# Mutating a Helical Minibinder Against a Bacterial MPN Domain Protein

Sequence of the target, a bacterial MPN domain-containing protein (possibly a single domain of it): MNLNLFGEPVPPVTKRIMVRSIEARYRNEVVRDDAPEWVSMRFTKPEQVYEMFRDLRRETKEHFVVLHLDGKNRIVCFDRVSIGSLNQAIVHPREVFKTACLSNAAAILLVHNHPTGDPNPSSEDIAITKRLKESGDILGIRVLDHIIVGDDEFLSFVEQGLL

Sequence of the starting 85-residue minibinder: GDDDDDEEYEESLAVWRRNPSLRRAYRRLLRRRRAAGGSDDDEEIVRAFYAEVKAAGAADEEDVEAVARYLRFLYRRYRRLWRRQ

Co-folded model of the target and the binder:
Amino acid sequence: MNLNLFGEPVPPVTKRIMVRSIEARYRNEVVRDDAPEWVSMRFTKPEQVYEMFRDLRRETKEHFVVLHLDGKNRIVCFDRVSIGSLNQAIVHPREVFKTACLSNAAAILLVHNHPTGDPNPSSEDIAITKRLKESGDILGIRVLDHIIVGDDEFLSFVEQGLL
Amino acid sequence: GDDDDDEEYEESLAVWRRNPSLRRAYRRLLRRRRAAGGSDDDEEIVRAFYAEVKAAGAADEEDVEAVARYLRFLYRRYRRLWRRQ
């Protein structure tokens, strides 16, 4: 115990320890201005997702978007995982699920466009979806569907028995 | 039983996959019902699909019946996906 000149205890020398912390924050974005009135944020059918992201049909590159759902199947946010040619190295479980974990998603929906306008899945689309489904099962974050946006049509993996 | 349901699902799925014209007809029906403010009731949609395509007479009746069964499986599957939360 250190004492000052008056015999009083001197407080111990201390220091401040600073370590970086990590947090995520939401931002709002308009994804479509003219959605039909029936389009709901509670997911029940793939048509809702198509109508929300219909403008992706105008993109010249592939956009891979992931919608995050809560335990009541409400869409709470989305993440633009990639823009450009899609492959398993870019659309990887670590990139998809890191934001899903941060948003506390109970489930996710996968959405991407084909600039050609043909919504039929490629073999890579199928492989990516399978890998994400398996990863989600481990993490407790279900992959509910994968919707591919074409020109005036879409494809749902669930509707086609692919998921 | 459950095994019978699985076989029926796979058979109806196969018919769904090989009939793009029936898939397009289903999609067109959904668009029209949404535009007219029609019901979202799953069974009403399946019945409307069946009646419209059967009346048109352009498709094999066996295929139309299988696709209608597939749509019922599909809607049941969507309901199950939501209830497992």

The starting binder faced the target's C-terminal stretch, from Phe154 to Leu163, and a neighbouring patch that included Trp38, Lys45, Pro46 and Glu47. Its first helix lay against the target's Glu159 to Gly161, its second reached Trp38, Glu47 and Phe154, and its fourth ran past Lys45, Pro46, Val158 and Glu159.

All structures and effects described here came from computer predictions, and none was measured. Each design was made by mutating the best binder so far, called the parent sequence, and was compared with it.

## Design 1: Leu13Phe

Leu13Phe was predicted to destabilize the complex severely. In the parent sequence, Leu13 of the first helix rested against the target's Gly161, whereas the mutant had no reliable binding pose. Glycine lets a partner come close to the backbone, and the larger, rigid phenyl ring may not have fitted that spacing. The starting binder remained the parent sequence.

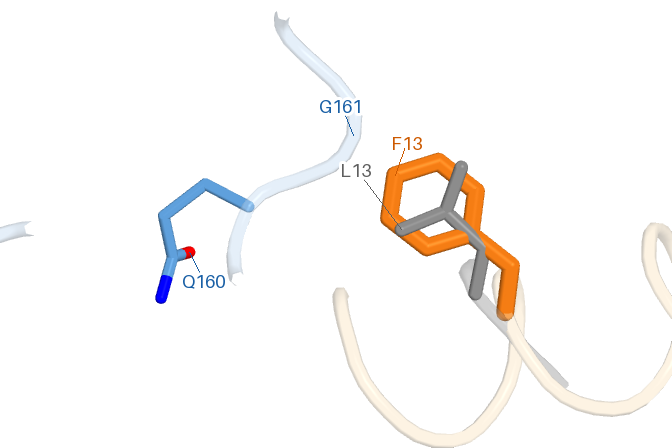
Leu13Phe beside target Gln160 and Gly161, with the old side chain in gray, the new one in orange and the target's residues in blue. The close-ups each come from a single predicted structure, whose polar contacts are dashed; a bond that most other predictions lack is treated as absent in the text.

## Design 2: Arg27Ala, Tyr70Leu and Arg77Tyr

With Arg27Ala, Tyr70Leu and Arg77Tyr together, predicted affinity fell steeply. Arg27, in the second helix, had formed salt bridges with the target's Glu47 and Glu159 and lain against its Phe154. In the fourth helix, Tyr70 and Arg77 had hydrogen-bonded to the target backbone at Glu159 and Leu163, respectively. Alanine and leucine side chains cannot make such polar contacts, and tyrosine lacks arginine's charge and flexibility. The mutant could not be placed with confidence, and no single mutation could be blamed. None was kept.

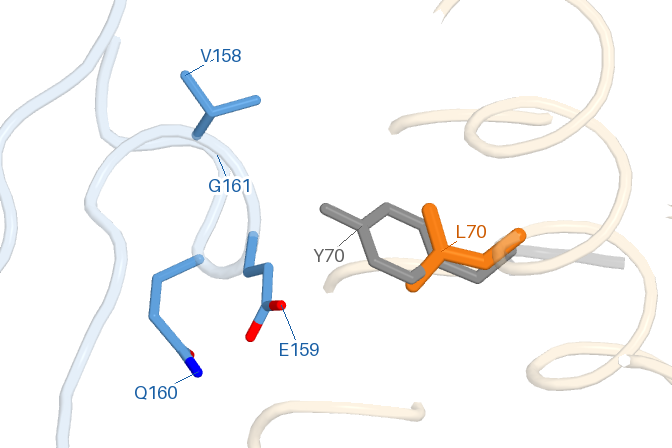
Tyr70Leu near target Val158 to Gly161, with the variant laid onto the earlier design's pose.

## Design 3: Arg27His

The binder carrying Arg27His was predicted to bind more tightly. Histidine gave up arginine's salt bridges to the target's Glu47 and Glu159, but still lay against Phe154 and now made a hydrogen bond to Glu159. The binder's Trp16 also settled against Glu159, while its Arg31 and Tyr78 lost hydrogen bonds to the target. A compact polar ring probably suited a spot flanked by an aromatic side chain and a carboxylate, without needing a full positive charge. This design became the parent sequence.

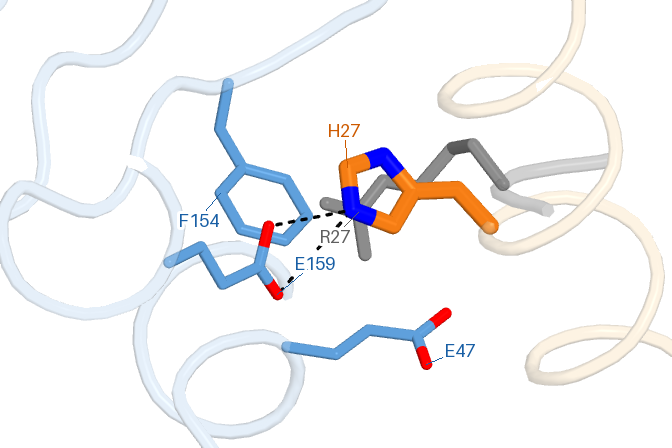
Arg27His with target Glu47, Phe154 and Glu159.

## Design 4: Tyr50Arg

Tyr50Arg left predicted affinity essentially unchanged. Neither residue at this position in the third helix made lasting contact with the target, which probably explained why an aromatic ring and a positive charge served equally well. The parent sequence was retained.

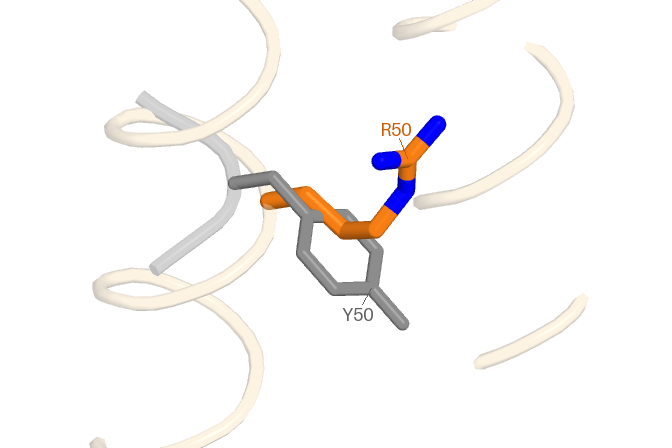
Tyr50Arg, with no target residue close enough to be drawn.

## Design 5: Tyr75Trp

After Tyr75Trp, the predicted stability of the complex was about the same. Tyr75, in the fourth helix, had lain against the target's Lys45, which tryptophan only grazed. The binder's Trp16 and Gln85 picked up contacts with the target's Gln160 and Lys72, respectively, while its Trp82 lost contacts with Thr44, Asn73 and Leu144. The larger ring seemed to redistribute contacts for no net return, and it was not adopted.

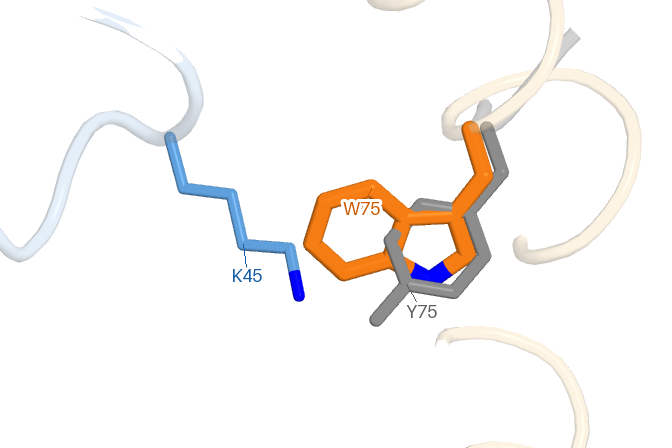
Tyr75Trp next to target Lys45.

## Design 6: Tyr9Asp, His27Ser and Leu74Thr

Combining Tyr9Asp, His27Ser and Leu74Thr gave a binder predicted to bind far more weakly. Tyr9, in the first helix, had only brushed the target's Gly161. His27, however, had engaged the target's Phe154 and Glu159, and Leu74, in the fourth helix, had covered its Val158 and Glu159. No dependable pose emerged. Small polar residues at 27 and 74 plausibly stripped away packing around Glu159, although the effects of the mutations could not be separated. The parent sequence stood.

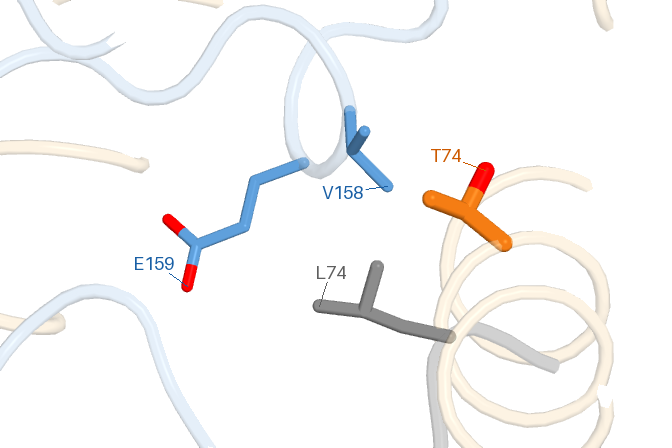
Leu74Thr with target Val158 and Glu159.

## Design 7: Trp82Asp

Predicted affinity rose with Trp82Asp. Near the end of the fourth helix, Trp82 had touched the target's Phe43, Thr44, Leu144 and Val158 and made hydrogen bonds to Thr44 and Asn73. Aspartate traded all of this for a salt bridge with the target's Arg42. The binder's Arg23 and Arg24 also gained salt bridges with the target's Glu153, and its Trp16 a hydrogen bond to Gln160, while Tyr78 and Leu81 lost contacts with Val158 and Arg142, respectively.

A well-connected side chain was thus not necessarily the most useful one. The benefit may have come from the new charge pair, from a better seating of the binder once the bulky indole was gone, or from both. Asp82 was carried forward.

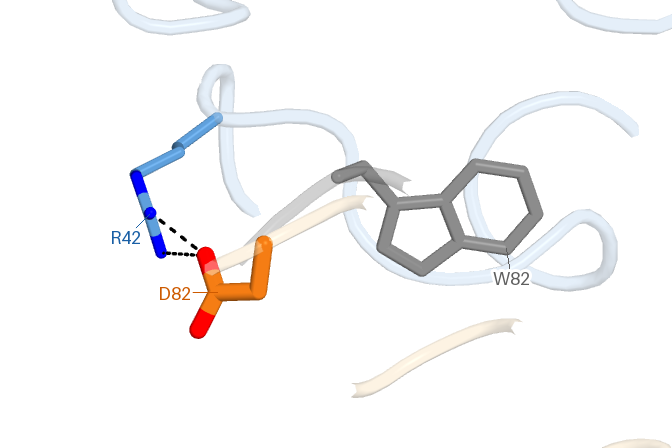
Trp82Asp with target Arg42, the old binder laid onto the new pose.

## Design 8: Tyr78Ala

Tyr78Ala lowered predicted affinity sharply. From the fourth helix, Tyr78 had leaned on the target's Lys45 and Pro46, and the alanine mutant had no trustworthy pose. A methyl group was presumably too small to cover the proline ring and the hydrocarbon part of the lysine. Tyrosine was kept.

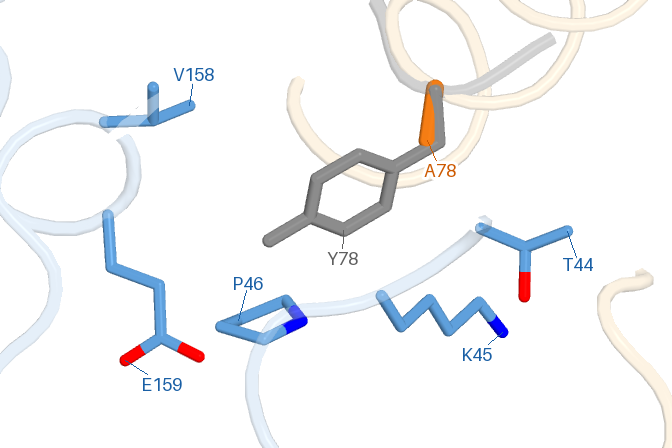
Tyr78Ala near target Thr44, Lys45, Pro46, Val158 and Glu159, with the variant laid onto the earlier design's pose.

## Design 9: Ala35Arg

Ala35Arg was predicted to destabilize the complex. Position 35, in the second helix, had no persistent target contact before or after, so direct interactions did not explain the result. The hydrogen bond from the binder's Trp16 to the target's Gln160 disappeared, as did the salt bridge from its Arg23 to Glu153, which suggested an indirect effect. The mutation was dropped.

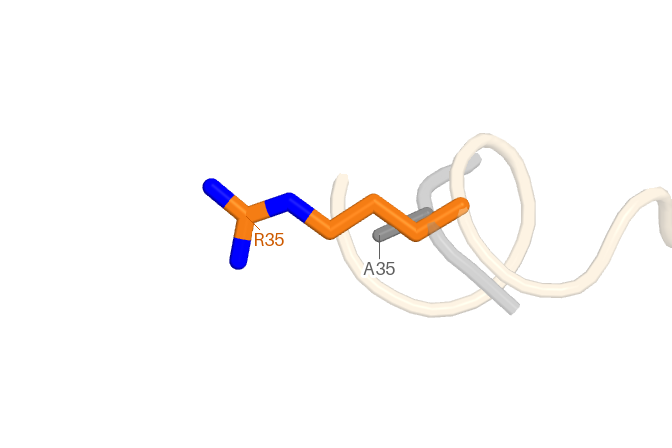
Ala35Arg, with no target residue near enough to be shown.

## Design 10: Trp16Tyr, Leu30Val, Arg34Leu and Ala56Ser

Predicted affinity was higher for the design combining Trp16Tyr, Leu30Val, Arg34Leu and Ala56Ser. In the first helix, Trp16 had hydrogen-bonded to the target's Gln160 and to the backbone of Glu159. Tyr16 still lay against both residues, but bonded to the Glu159 side chain, a natural partner for a phenolic hydroxyl.

In the second helix, Val30 sat against the target's Glu47, which leucine had hardly reached. Leu34 kept arginine's contact with the target's Trp38, losing a salt bridge to Glu47 but also a potentially repulsive approach to Lys45. Position 56, in the third helix, stayed off the interface. Elsewhere, the binder's Leu13, Arg24 and His27 gained packing, while Tyr75 and Tyr78 drew away from the target's Lys45, and Tyr78 from Pro46 as well. No mutation could be credited individually, and all entered the parent sequence.

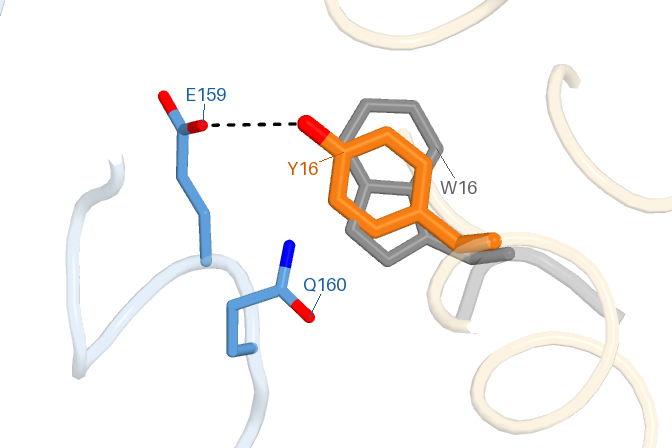
Trp16Tyr with target Glu159 and Gln160.

## Design 11: Arg77Trp

The Arg77Trp mutant was predicted to bind much more weakly. Arg77 had lain along the target's Val158 and hydrogen-bonded to the backbone of its terminal Leu163. Tryptophan touched Leu144, Val158 and Leu163 and bonded to the Leu144 backbone instead, and the binder shifted on the target. The binder's Asp40 and Asp42 gained contacts around the target's Lys45, but its Leu13 lost Gln160, and its Arg23 and Arg24 lost contacts with Glu153. The indole apparently found a nonpolar niche at the expense of the wider fit. Arg77 was retained.

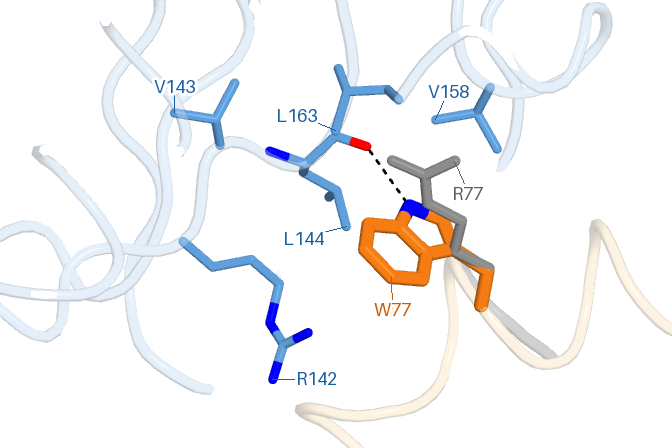
Arg77Trp with target Arg142, Val143, Leu144, Val158 and Leu163, the old binder laid onto the new pose.

## Design 12: Arg17Glu, Tyr70Leu, Arg77Lys and Gln85Glu

Together, Arg17Glu, Tyr70Leu, Arg77Lys and Gln85Glu were predicted to destabilize the complex greatly. Arg17 in the first helix, Tyr70 and Arg77 had hydrogen-bonded to the target backbone at Gln160, Glu159 and Leu163, respectively, and the binder's terminal Gln85 had bonded to the target's Asn73. The mutant had no well-defined pose. Glutamate and leucine side chains cannot donate hydrogen bonds to backbone carbonyls, and lysine is shorter than arginine, so the grip on the target's C-terminal stretch may have failed. The individual contributions remained unknown, and the parent sequence was unchanged.

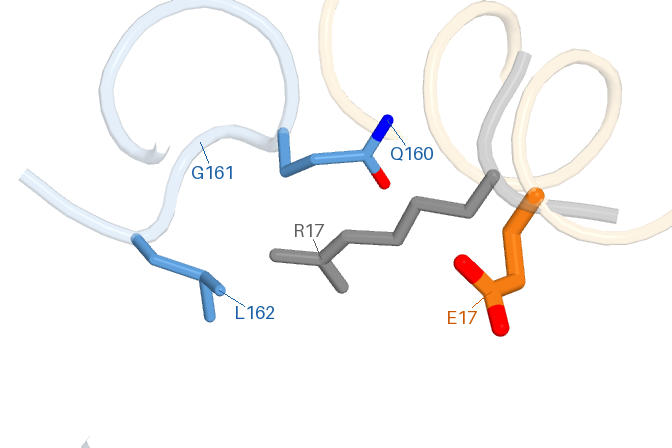
Arg17Glu near target Gln160, Gly161 and Leu162, with the variant laid onto the earlier design's pose.

## Design 13: Tyr78Arg

Predicted affinity was far lower with Tyr78Arg. In this parent sequence Tyr78 rested on the target's Val158, and with arginine no convincing pose was found. Since alanine had also fared poorly here, the position seemed to call for nonpolar bulk. Arginine offered length, but may have brought an unwelcome positive charge close to the target's Lys45. It was not carried forward.

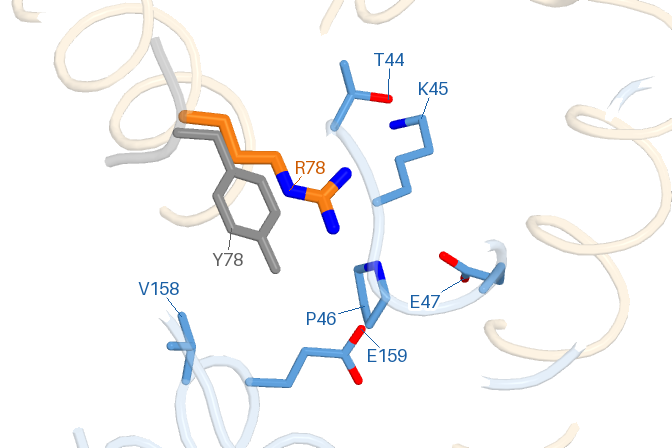
Tyr78Arg near target Thr44 to Glu47, Val158 and Glu159, with the variant laid onto the earlier design's pose.

## Design 14: Leu29Ala, Tyr50Arg and Arg83Gly

The combination of Leu29Ala, Tyr50Arg and Arg83Gly was predicted to stabilize the complex. These positions, in the second, third and fourth helices, made no sustained target contact in either form, so direct interactions offered no explanation. Tyr50Arg alone had been neutral in an earlier parent sequence.

Other contacts did move. The binder's Arg31 exchanged packing on the target's Glu47 for Trp38, and its Asp40 and Tyr75 engaged the target's Lys45 through a salt bridge and packing, respectively. Its Arg24 no longer lay against Glu153, nor its Tyr78 against Val158. A small adjustment of the helices was a possible cause. This design became the parent sequence.

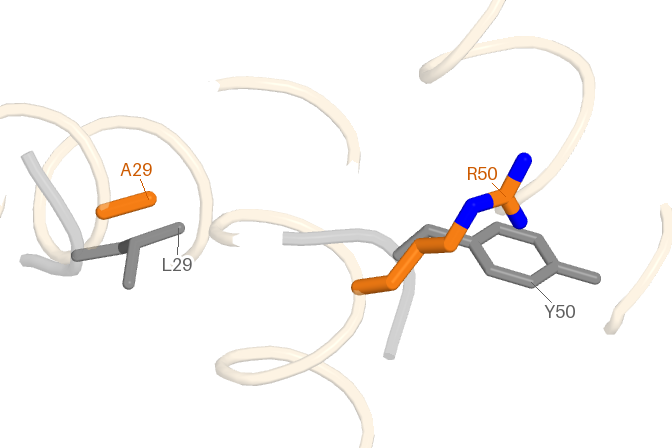
Leu29Ala and Tyr50Arg, with no target residue close enough to be drawn.

## Design 15: Tyr78Leu

Tyr78Leu made no appreciable difference to predicted affinity. Tyrosine had now been lying against the target's Lys45, whereas leucine lightly touched its Val158. The binder's Leu34 and Tyr75 made new contacts with Lys45, and its Arg24 with Glu153, while Arg77 left Val158 and Asp82 lost its salt bridge to Arg42. Although the parent sequences differed, the contrast with alanine and arginine suggested that position 78 needed a sizeable, uncharged side chain that did not have to be aromatic. Tyr78 stayed.

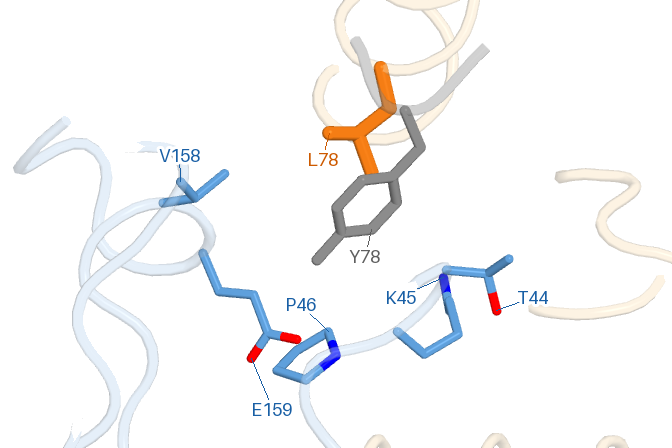
Tyr78Leu with target Thr44, Lys45, Pro46, Val158 and Glu159.

## The final design

The best binder overall was design 14, which had a confidently modelled interface and was predicted to bind far more tightly than the starting binder. It carried Trp16Tyr, Arg27His, Leu29Ala, Leu30Val, Arg34Leu, Tyr50Arg, Ala56Ser, Trp82Asp and Arg83Gly.

Final sequence: GDDDDDEEYEESLAVYRRNPSLRRAYHRAVRRRLAAGGSDDDEEIVRAFRAEVKASGAADEEDVEAVARYLRFLYRRYRRLDGRQ

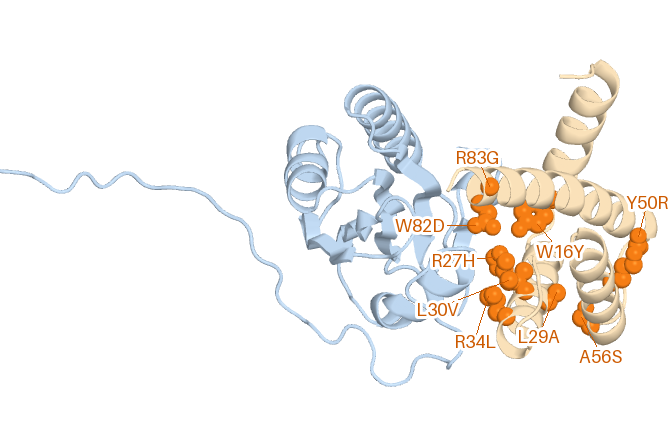
The whole final complex, with the target in pale blue, the binder in pale orange and the side chains that differ from the start as orange spheres.

## What the target wanted from a binder

The predictions favored a close, hydrogen-bonded fit around the target's C-terminal stretch. The target's Glu159 was the hub, surrounded by the binder's Tyr16, His27, Tyr70 and Leu74. Polar rings suited positions 16, 27 and 70, with His27 also covering the target's Phe154. Arginines at binder positions 17 and 77 held the target backbone at Gln160 and Leu163, and leucine at 13 fitted against Gly161. Positions 17, 70 and 74 were changed only in combinations, so their individual importance was less certain.

Around this core, the predictions favored a sizeable uncharged residue, tyrosine or leucine, at binder position 78. The best design placed compact nonpolar residues at 30 and 34, against the target's Glu47 and Trp38. It also matched charges, with the binder's Arg23 and Arg24 facing Glu153, Arg31 facing Glu51, Asp40 facing Lys45 and Asp82 facing Arg42. Aspartate was preferred to tryptophan at 82, though its salt bridge did not appear indispensable.

The predictions argued against phenylalanine at binder position 13, tryptophan at 77, alanine or arginine at 78, and arginine at 35, even though that position did not touch the target. They were also strongly against removing several of the binder's contacts around the target's Glu159 at once.